Interviewer: The target is a GIY-YIG domain-containing protein from Chlorovirus.

Target sequence: MDHELLQVLRESAIANVRVSNQYKKMDREYYNGNRYFTYALLLQNNKIYVGDTSNIYSRLMSHFEMSESSAKWVKLHGPVKRVLEITYDAPPGAENERTLEYADIFGYENVRGGYHCKLDMATPPSSLDNFKRGQMKHKFLQRDEIRQIELDIRAIVAEKIDNTFTQE

Starting binder: MSKFEKIIKEFLKKYEEVNKLIDKVKTLKDAVKLLKKLNEMADEYAKSDKGNAAFAILGGIKYLNAEIKEKLEKES

The predicted pose of the binder on its target:
Amino acid sequence: MDHELLQVLRESAIANVRVSNQYKKMDREYYNGNRYFTYALLLQNNKIYVGDTSNIYSRLMSHFEMSESSAKWVKLHGPVKRVLEITYDAPPGAENERTLEYADIFGYENVRGGYHCKLDMATPPSSLDNFKRGQMKHKFLQRDEIRQIELDIRAIVAEKIDNTFTQE
Amino acid sequence: MSKFEKIIKEFLKKYEEVNKLIDKVKTLKDAVKLLKKLNEMADEYAKSDKGNAAFAILGGIKYLNAEIKEKLEKES
């Protein structure tokens, strides 16, 4: 093991402890009781997780660490490679609707969130079929904004296929 | 724009900056160099009460640590 590498990894653990004390303060500043964040994560192998939380920094930290409190999908396909979006003050149902939007774009086998939490789905869920048949897609985003997010995500997902680095 | 929306936008902006640095890494040696730099930046931001920036950098640190560990395990 390279001595410099070991030292850098030890320094990462120290930085993690110091930053961990900060994010709990930030969660308390953001916490408003009735306000929720909806978020989307890009994982390994083009997998996507959609969640919601009132404590965005603590929740993201659990996913970054793949701790026991993280989602099963994130622990299975982690580490988290990107945070694709965070939406503040998301209306009720946004997590589930956003999950269906990602699943429609990237395939239901690659996306989990909300009530779509089964690790193994042999067939598309019926809620995805209802969504495609003209259910309201985006209650809080404009169509052009959604299209731009869709394009950005496709670009990010395409880039990650070959983002492993090589030995020196 | 509310206080909360502004703070989230600042986090996502810093996180994207970190991700762009990570995307430019081509070798394990460069990954270690970047990780060392990110460790120093996270510590500096945390000491300066800039928690959003420190947290965004920590996300990148966690990803790089995982990639370095995976690369080393494949070579052993």

Designer: All structures and outcomes here are computed predictions, with no measurements of binding behind them.

Interviewer: Binder A42, in helix 2, only grazes target A15 and V19. How would a binder carrying A42F fare?

Designer: Likely far worse than the starting design. The model finds no convincing placement for it, perhaps because the ring is hard to accommodate among these neighbours. We keep the start.

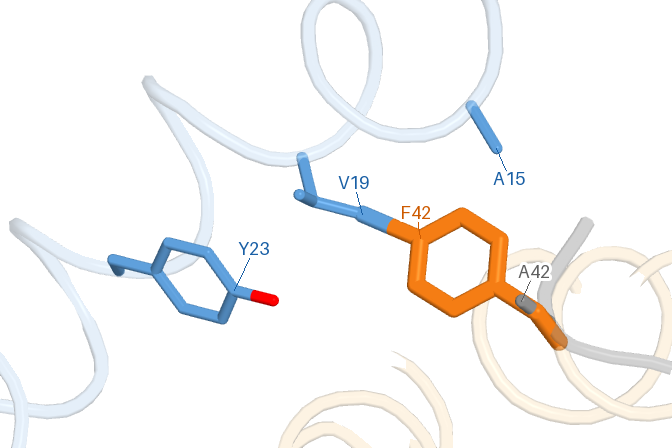
A42F near target A15, V19 and Y23, with the old side chain grey, the new one orange and target residues blue. These views use one predicted model apiece and draw its polar contacts as dashes; the text goes by what most predictions agree on, which may be fewer bonds.

Interviewer: Binder N19 rests against target R82, while N39 touches target E11 and hydrogen-bonds to S12 and the V8 backbone. Does N19K/N39F favour binding?

Designer: It is predicted to disfavour it strongly, with no reliable docking. Phenylalanine cannot make those hydrogen bonds, and lysine would bring positive charge near R82. Either could be responsible.

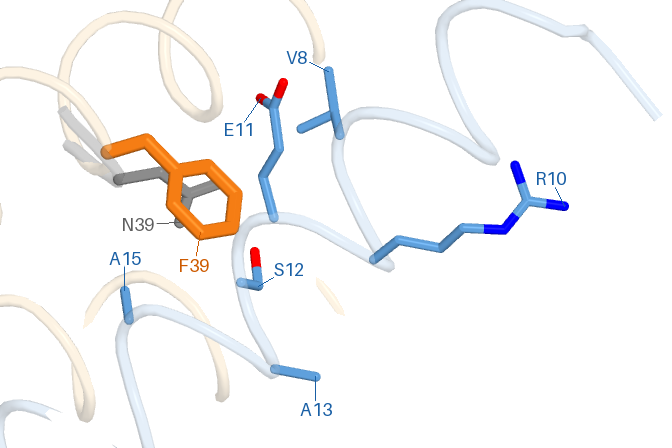
N39F, overlaid on the earlier design's pose, near target V8, E11, S12 and A15.

Interviewer: Binder K29 lies against target E168. With K29R, would the complex be more or less stable?

Designer: Less stable, in the model. Arginine keeps the charge but hardly reaches E168, so its broader tip may fit less well.

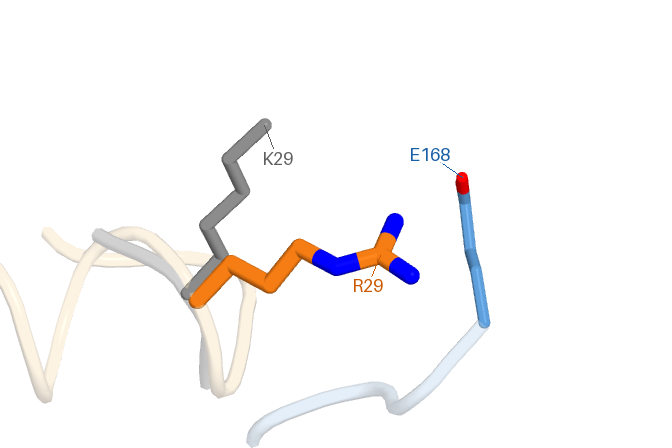
K29R beside target E168.

Interviewer: Take F4M/A42F/A46D/L58F. Binder F4 touches target Y30 and Y88, A42 and A46 skim the helix around target V19, and L58 meets target N16, V19 and M61. Would this variant outcompete the start?

Designer: Yes, it is predicted to, and it becomes the current lead. M4 adds target F37, F42 covers A15, R18 and V19, and F58 extends to F64 and E65. D46 forms a salt bridge with target R18 and a hydrogen bond to Q22. A42F did badly alone, so its effect seems to depend on the accompanying mutations, though none can be singled out.

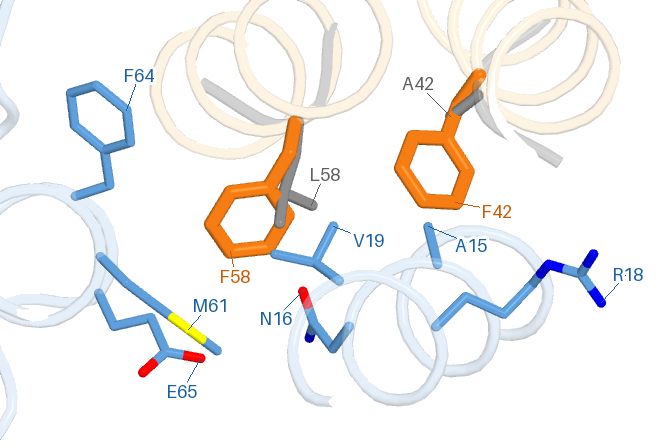
L58F and A42F among target A15, N16, R18, V19, M61, F64 and E65.

Interviewer: Binder N19 now touches target R82 and hydrogen-bonds to the K81 backbone. How would N19S fare against the current lead?

Designer: Likely better, so it is carried forward. Serine keeps the same contacts, which leaves the gain unexplained. A smaller polar group may simply sit more comfortably here.

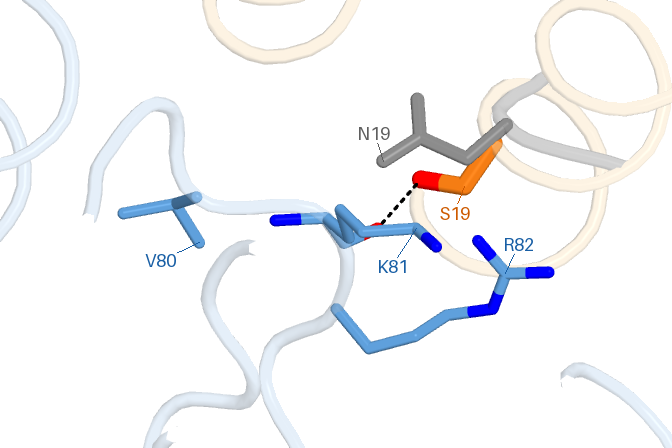
N19S beside target V80, K81 and R82.

Interviewer: Binder Y15 touches target F64, R82 and V83 and hydrogen-bonds to the V80 backbone. Binder N52 hydrogen-bonds to target Y57. Does Y15N/N52H favour binding?

Designer: The prediction favours it, and both mutations join the current lead. N15 hydrogen-bonds to the backbone of target V83, while H52 only brushes M26 and Y57. Binder E16 gains a salt bridge to R82 as D23 loses its own. Removing the large ring may let helix 1 settle against the target strand, but the histidine's share is unknown.

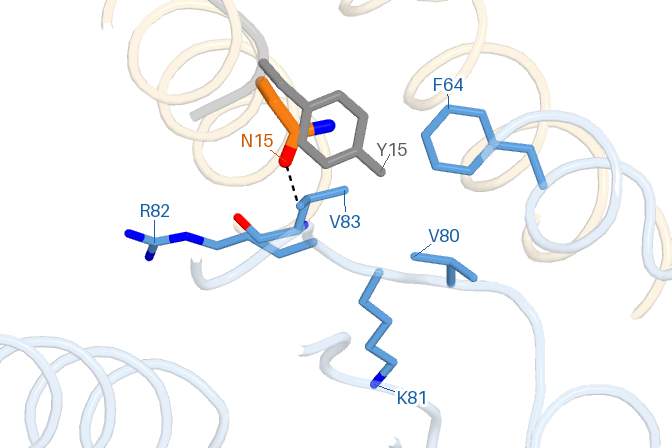
Y15N with target F64 and the stretch from V80 to V83.

Interviewer: Binder I7 leans on target Y30, and the backbone of G51 hydrogen-bonds to target Y23. What would I7Q/G51H do to the complex?

Designer: It is expected to be more stable, making this the current lead. Q7 still leans on Y30 and now hydrogen-bonds to it, while H51 meets target Q22. Binder I8 also reaches Y30, and E5 gains a hydrogen bond to target Y88. Tyrosine offers both a ring and a hydroxyl, which may suit glutamine, although either mutation could carry the gain.

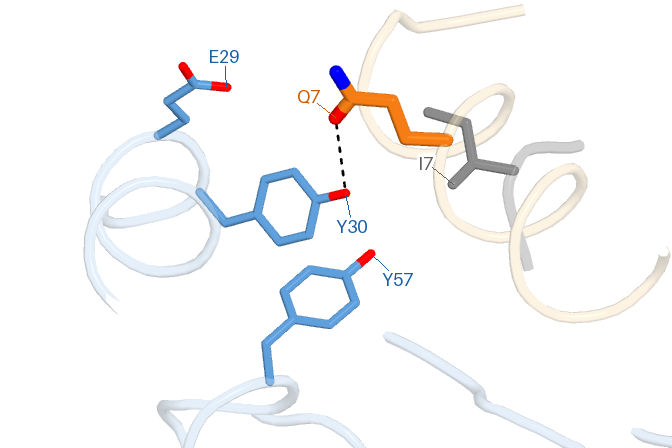
I7Q near target E29, Y30 and Y57.

Interviewer: Binder M4 sits among target Y30, R35, F37 and Y88, and F42 covers target A15, R18 and V19. Would M4E/F42E outcompete the current lead?

Designer: No, it is predicted to lose. E4 touches only target Y31 and Y88, and the hydrogen bonds from binder E5 and Q7 disappear. E42 gains a salt bridge to R18 but gives up A15. That charge pair probably cannot repay the lost nonpolar contact.

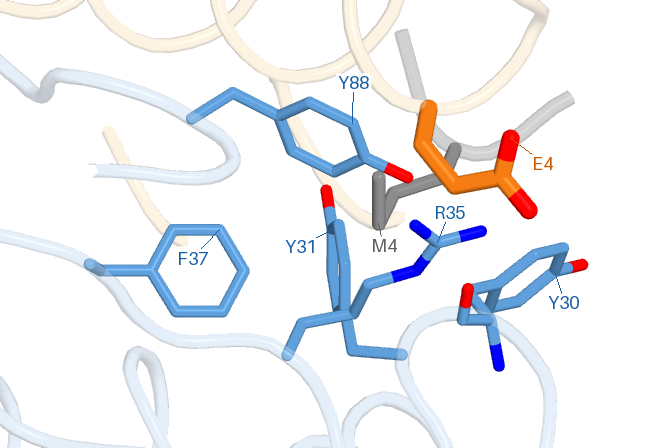
M4E among target Y30, Y31, R35, F37 and Y88.

Interviewer: Binder Q7 hydrogen-bonds to target Y30. Binder Y63 hydrogen-bonds to target Q44 and lies along P79, V80 and K81. How would Q7M/Y63L fare?

Designer: Likely worse than the current lead. M7 still touches Y30, and L63 keeps P79 and K81, but neither side chain can retain the hydrogen bond. These sites seem to reward polar groups as well as bulk, though their effects are not separated.

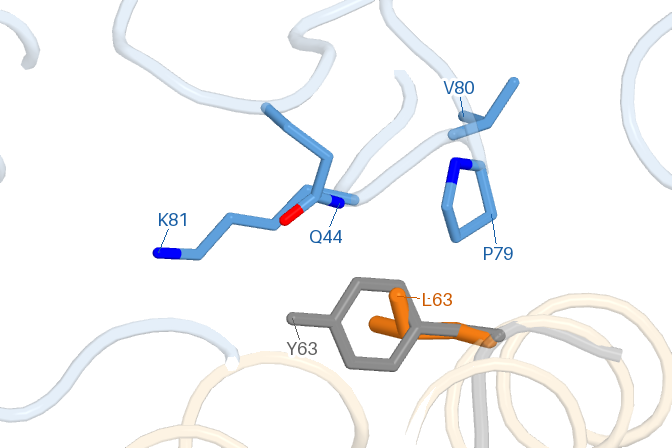
Y63L beside target Q44, P79, V80 and K81.

Interviewer: Binder L35 rests on target V8. Does L35F favour binding?

Designer: The model strongly disfavours it. The ring reaches target E11 and S12 too, but the binder shifts, and its E5 loses target Y88. Extra bulk here probably pushes other parts of the interface out of register.

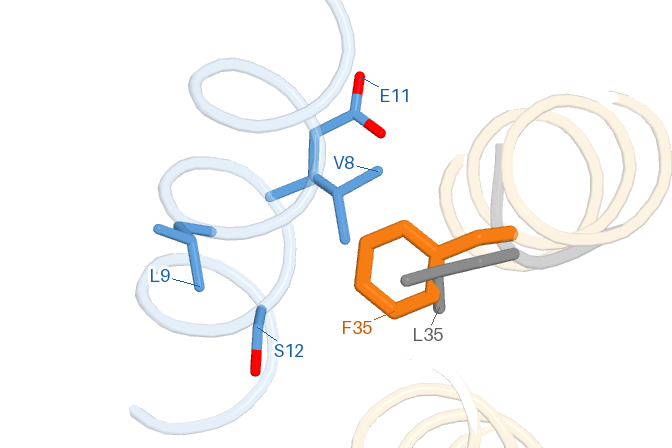
L35F near target V8, L9, E11 and S12.

Interviewer: Consider N15W/S19E/K26H/F42K. Binder N15 hydrogen-bonds to the target's V83 backbone, S19 touches target R82, K26 pairs backbone to backbone with target T166, and F42 covers target A15, R18 and V19. More stable or less?

Designer: Far less stable, by prediction. W15 spreads over target F64 and V80 through V83, and E19 forms a salt bridge with R82. Yet H26 loses the backbone pairing, K42 scarcely meets V19, and binder N39 loses its bond to the V8 backbone. The new contacts apparently cannot make up for this, and lysine near R18 may add repulsion.

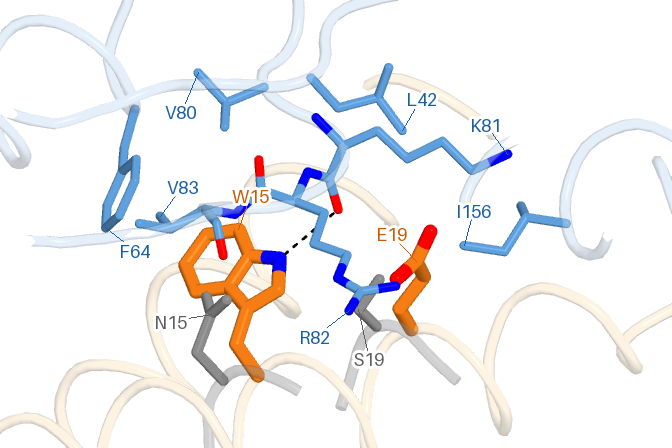
N15W and S19E with target F64, V80, K81, R82 and V83.

Interviewer: Binder L12 lies against target V83, E85 and I86, and E75 hydrogen-bonds to target Q167. Would L12Y/E75N outcompete the current lead?

Designer: No, the model has it losing. Y12 hydrogen-bonds to the I86 backbone but leaves V83, and N75 hardly touches Q167. Binder I8 and F11 also lose target F37 and L60, respectively. The ring may disturb this hydrophobic cluster, though the shorter residue at 75 could also contribute.

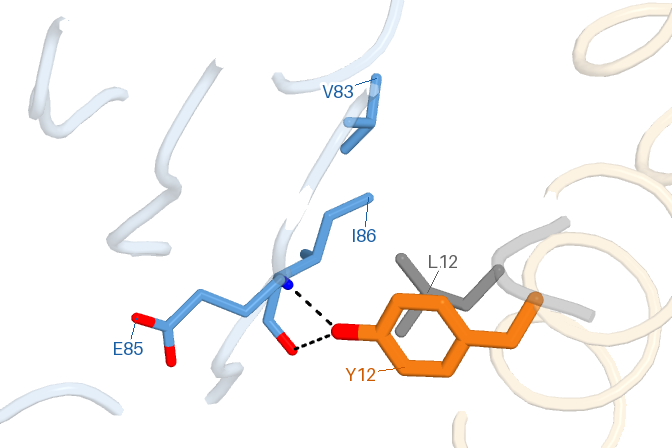
L12Y beside target V83, E85 and I86.

Interviewer: Binder E5 hydrogen-bonds to target Y88 and N15 to the V83 backbone, while D23 and D43 form salt bridges with target K81 and R18. How would E5D/N15L/D23E/D43A fare?

Designer: Likely far worse. D5 keeps its bond, but L15 touches V83 without one, and neither E23 nor A43 holds a lasting contact. Binder I8 also slips off target Y30 and F37. The cost may be cumulative, and even retaining the charge at 23 does not preserve its salt bridge here.

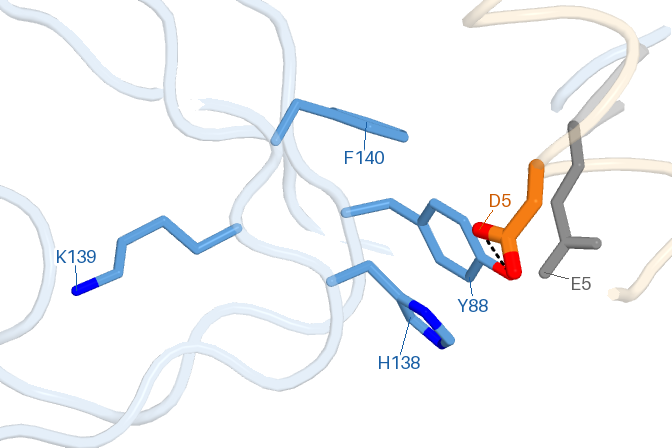
E5D near target Y88, H138, K139 and F140.

Interviewer: Binder F11 touches target L60, V83 and I86, and F55 touches target V19, Y57, L60, M61 and F64. Binder L28 skims target F165 and T166, and I68 skims L5. Does F11L/L28K/F55I/I68M favour binding?

Designer: It is predicted to disfavour it heavily, and no dependable arrangement emerges. Shrinking both rings could leave the hydrophobic centre underfilled, although the other mutations may matter too.

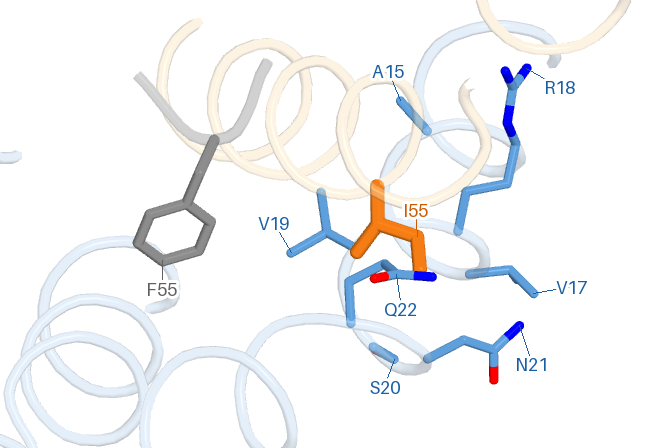
F55I, overlaid on the earlier design's pose, near target A15, R18, V19 and Q22.

Interviewer: Binder I22 has only a glancing contact with target K160, while F55 occupies that hydrophobic patch. With I22L/F55D, is the complex more or less stable?

Designer: Much less stable in the model, which cannot place the binder with confidence. Burying aspartate among nonpolar side chains is the likelier cause, though it is not isolated from I22L.

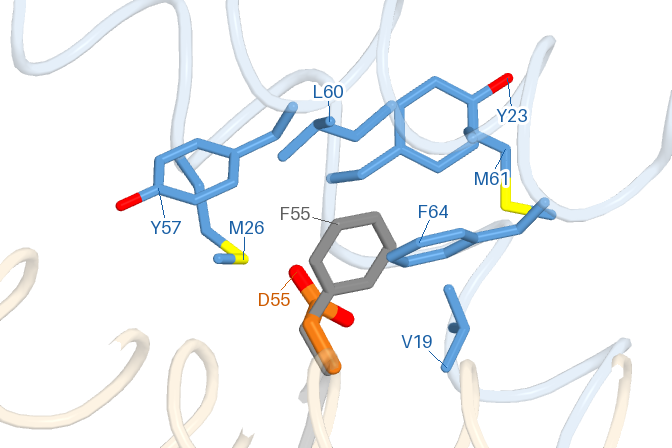
F55D, overlaid on the earlier design's pose, among target V19, Y57, L60, M61 and F64.

Interviewer: Binder D43 forms a salt bridge with target R18. Would D43K outcompete the current lead?

Designer: Plausibly not, as they are predicted to be evenly matched. Lysine pairs with target E11 instead, so this position seems to have a partner for either charge. The current lead keeps D43.

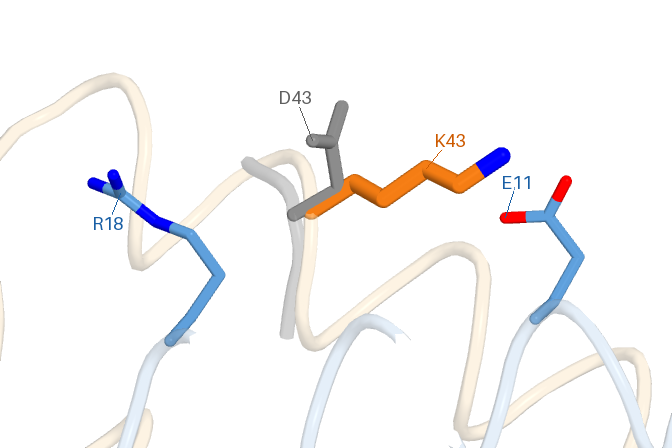
D43K with target E11 and R18.

Interviewer: Binder L12 contacts target V83, E85 and I86. How would L12N fare?

Designer: Likely worse. Asparagine only grazes I86, and the salt bridges from binder E16 and D23 to target R82 and K81 vanish. Together with the tyrosine variant, this suggests a preference for a medium-sized, nonpolar side chain.

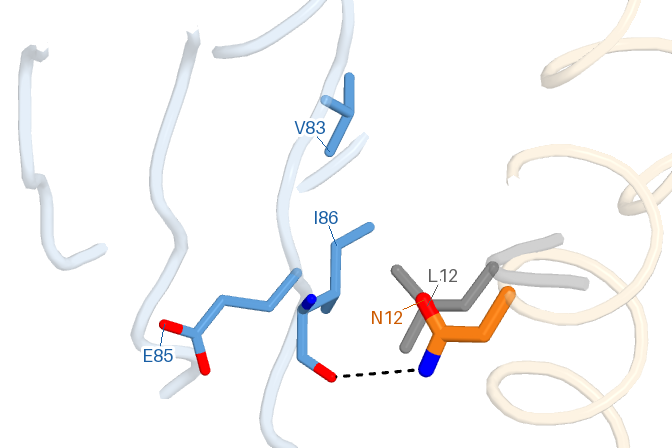
L12N beside target V83, E85 and I86.

Interviewer: Which design comes out best overall?

Designer: The current lead, carrying F4M/I7Q/Y15N/N19S/A42F/A46D/G51H/N52H/L58F. It is predicted to bind far better than the start, with a confidently modelled interface.

Its sequence is: MSKMEKQIKEFLKKNEEVSKLIDKVKTLKDAVKLLKKLNEMFDEYDKSDKHHAAFAIFGGIKYLNAEIKEKLEKES

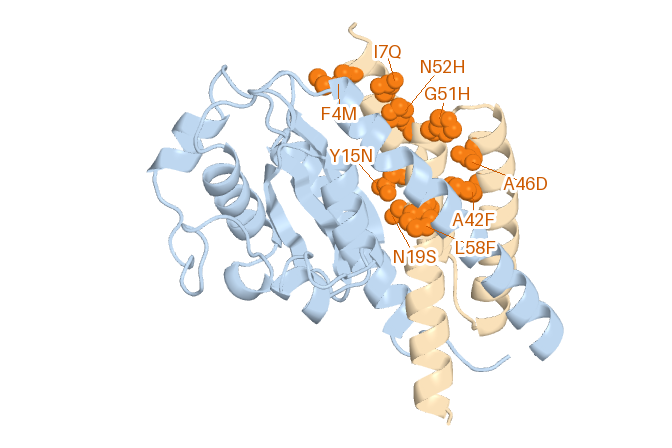
The whole final complex, with the target pale blue, the binder pale orange and side chains that differ from the start as orange spheres.

Interviewer: What does this target want from a binder?

Designer: The predictions favour a closely fitted hydrophobic centre. Binder F11, F55 and F58 cover the surface formed by target V19, L60, M61, F64 and I86, while M4, I8 and L12 continue across F37, Y88 and V83. Leucine suits binder position 35, against target V8, and phenylalanine at 42 is favoured only in the company of other mutations.

Around that centre, they favour well-placed polar groups. Binder Q7 bonds to target Y30, N15 to the V83 backbone, N39 to S12 and Y63 to Q44, with a small serine at 19. Acidic binder residues at 16, 23 and 46 meet target R82, K81 and R18, while position 43 accepts either charge. Much of this support comes from combined mutations, so individual roles remain inferences.

The predictions argue against extra bulk at binder position 35, swapping out the leucine at 12, putting charge at 4, 42 or 55, and giving up those hydrogen bonds. An added contact is no advantage if it displaces the ones already there.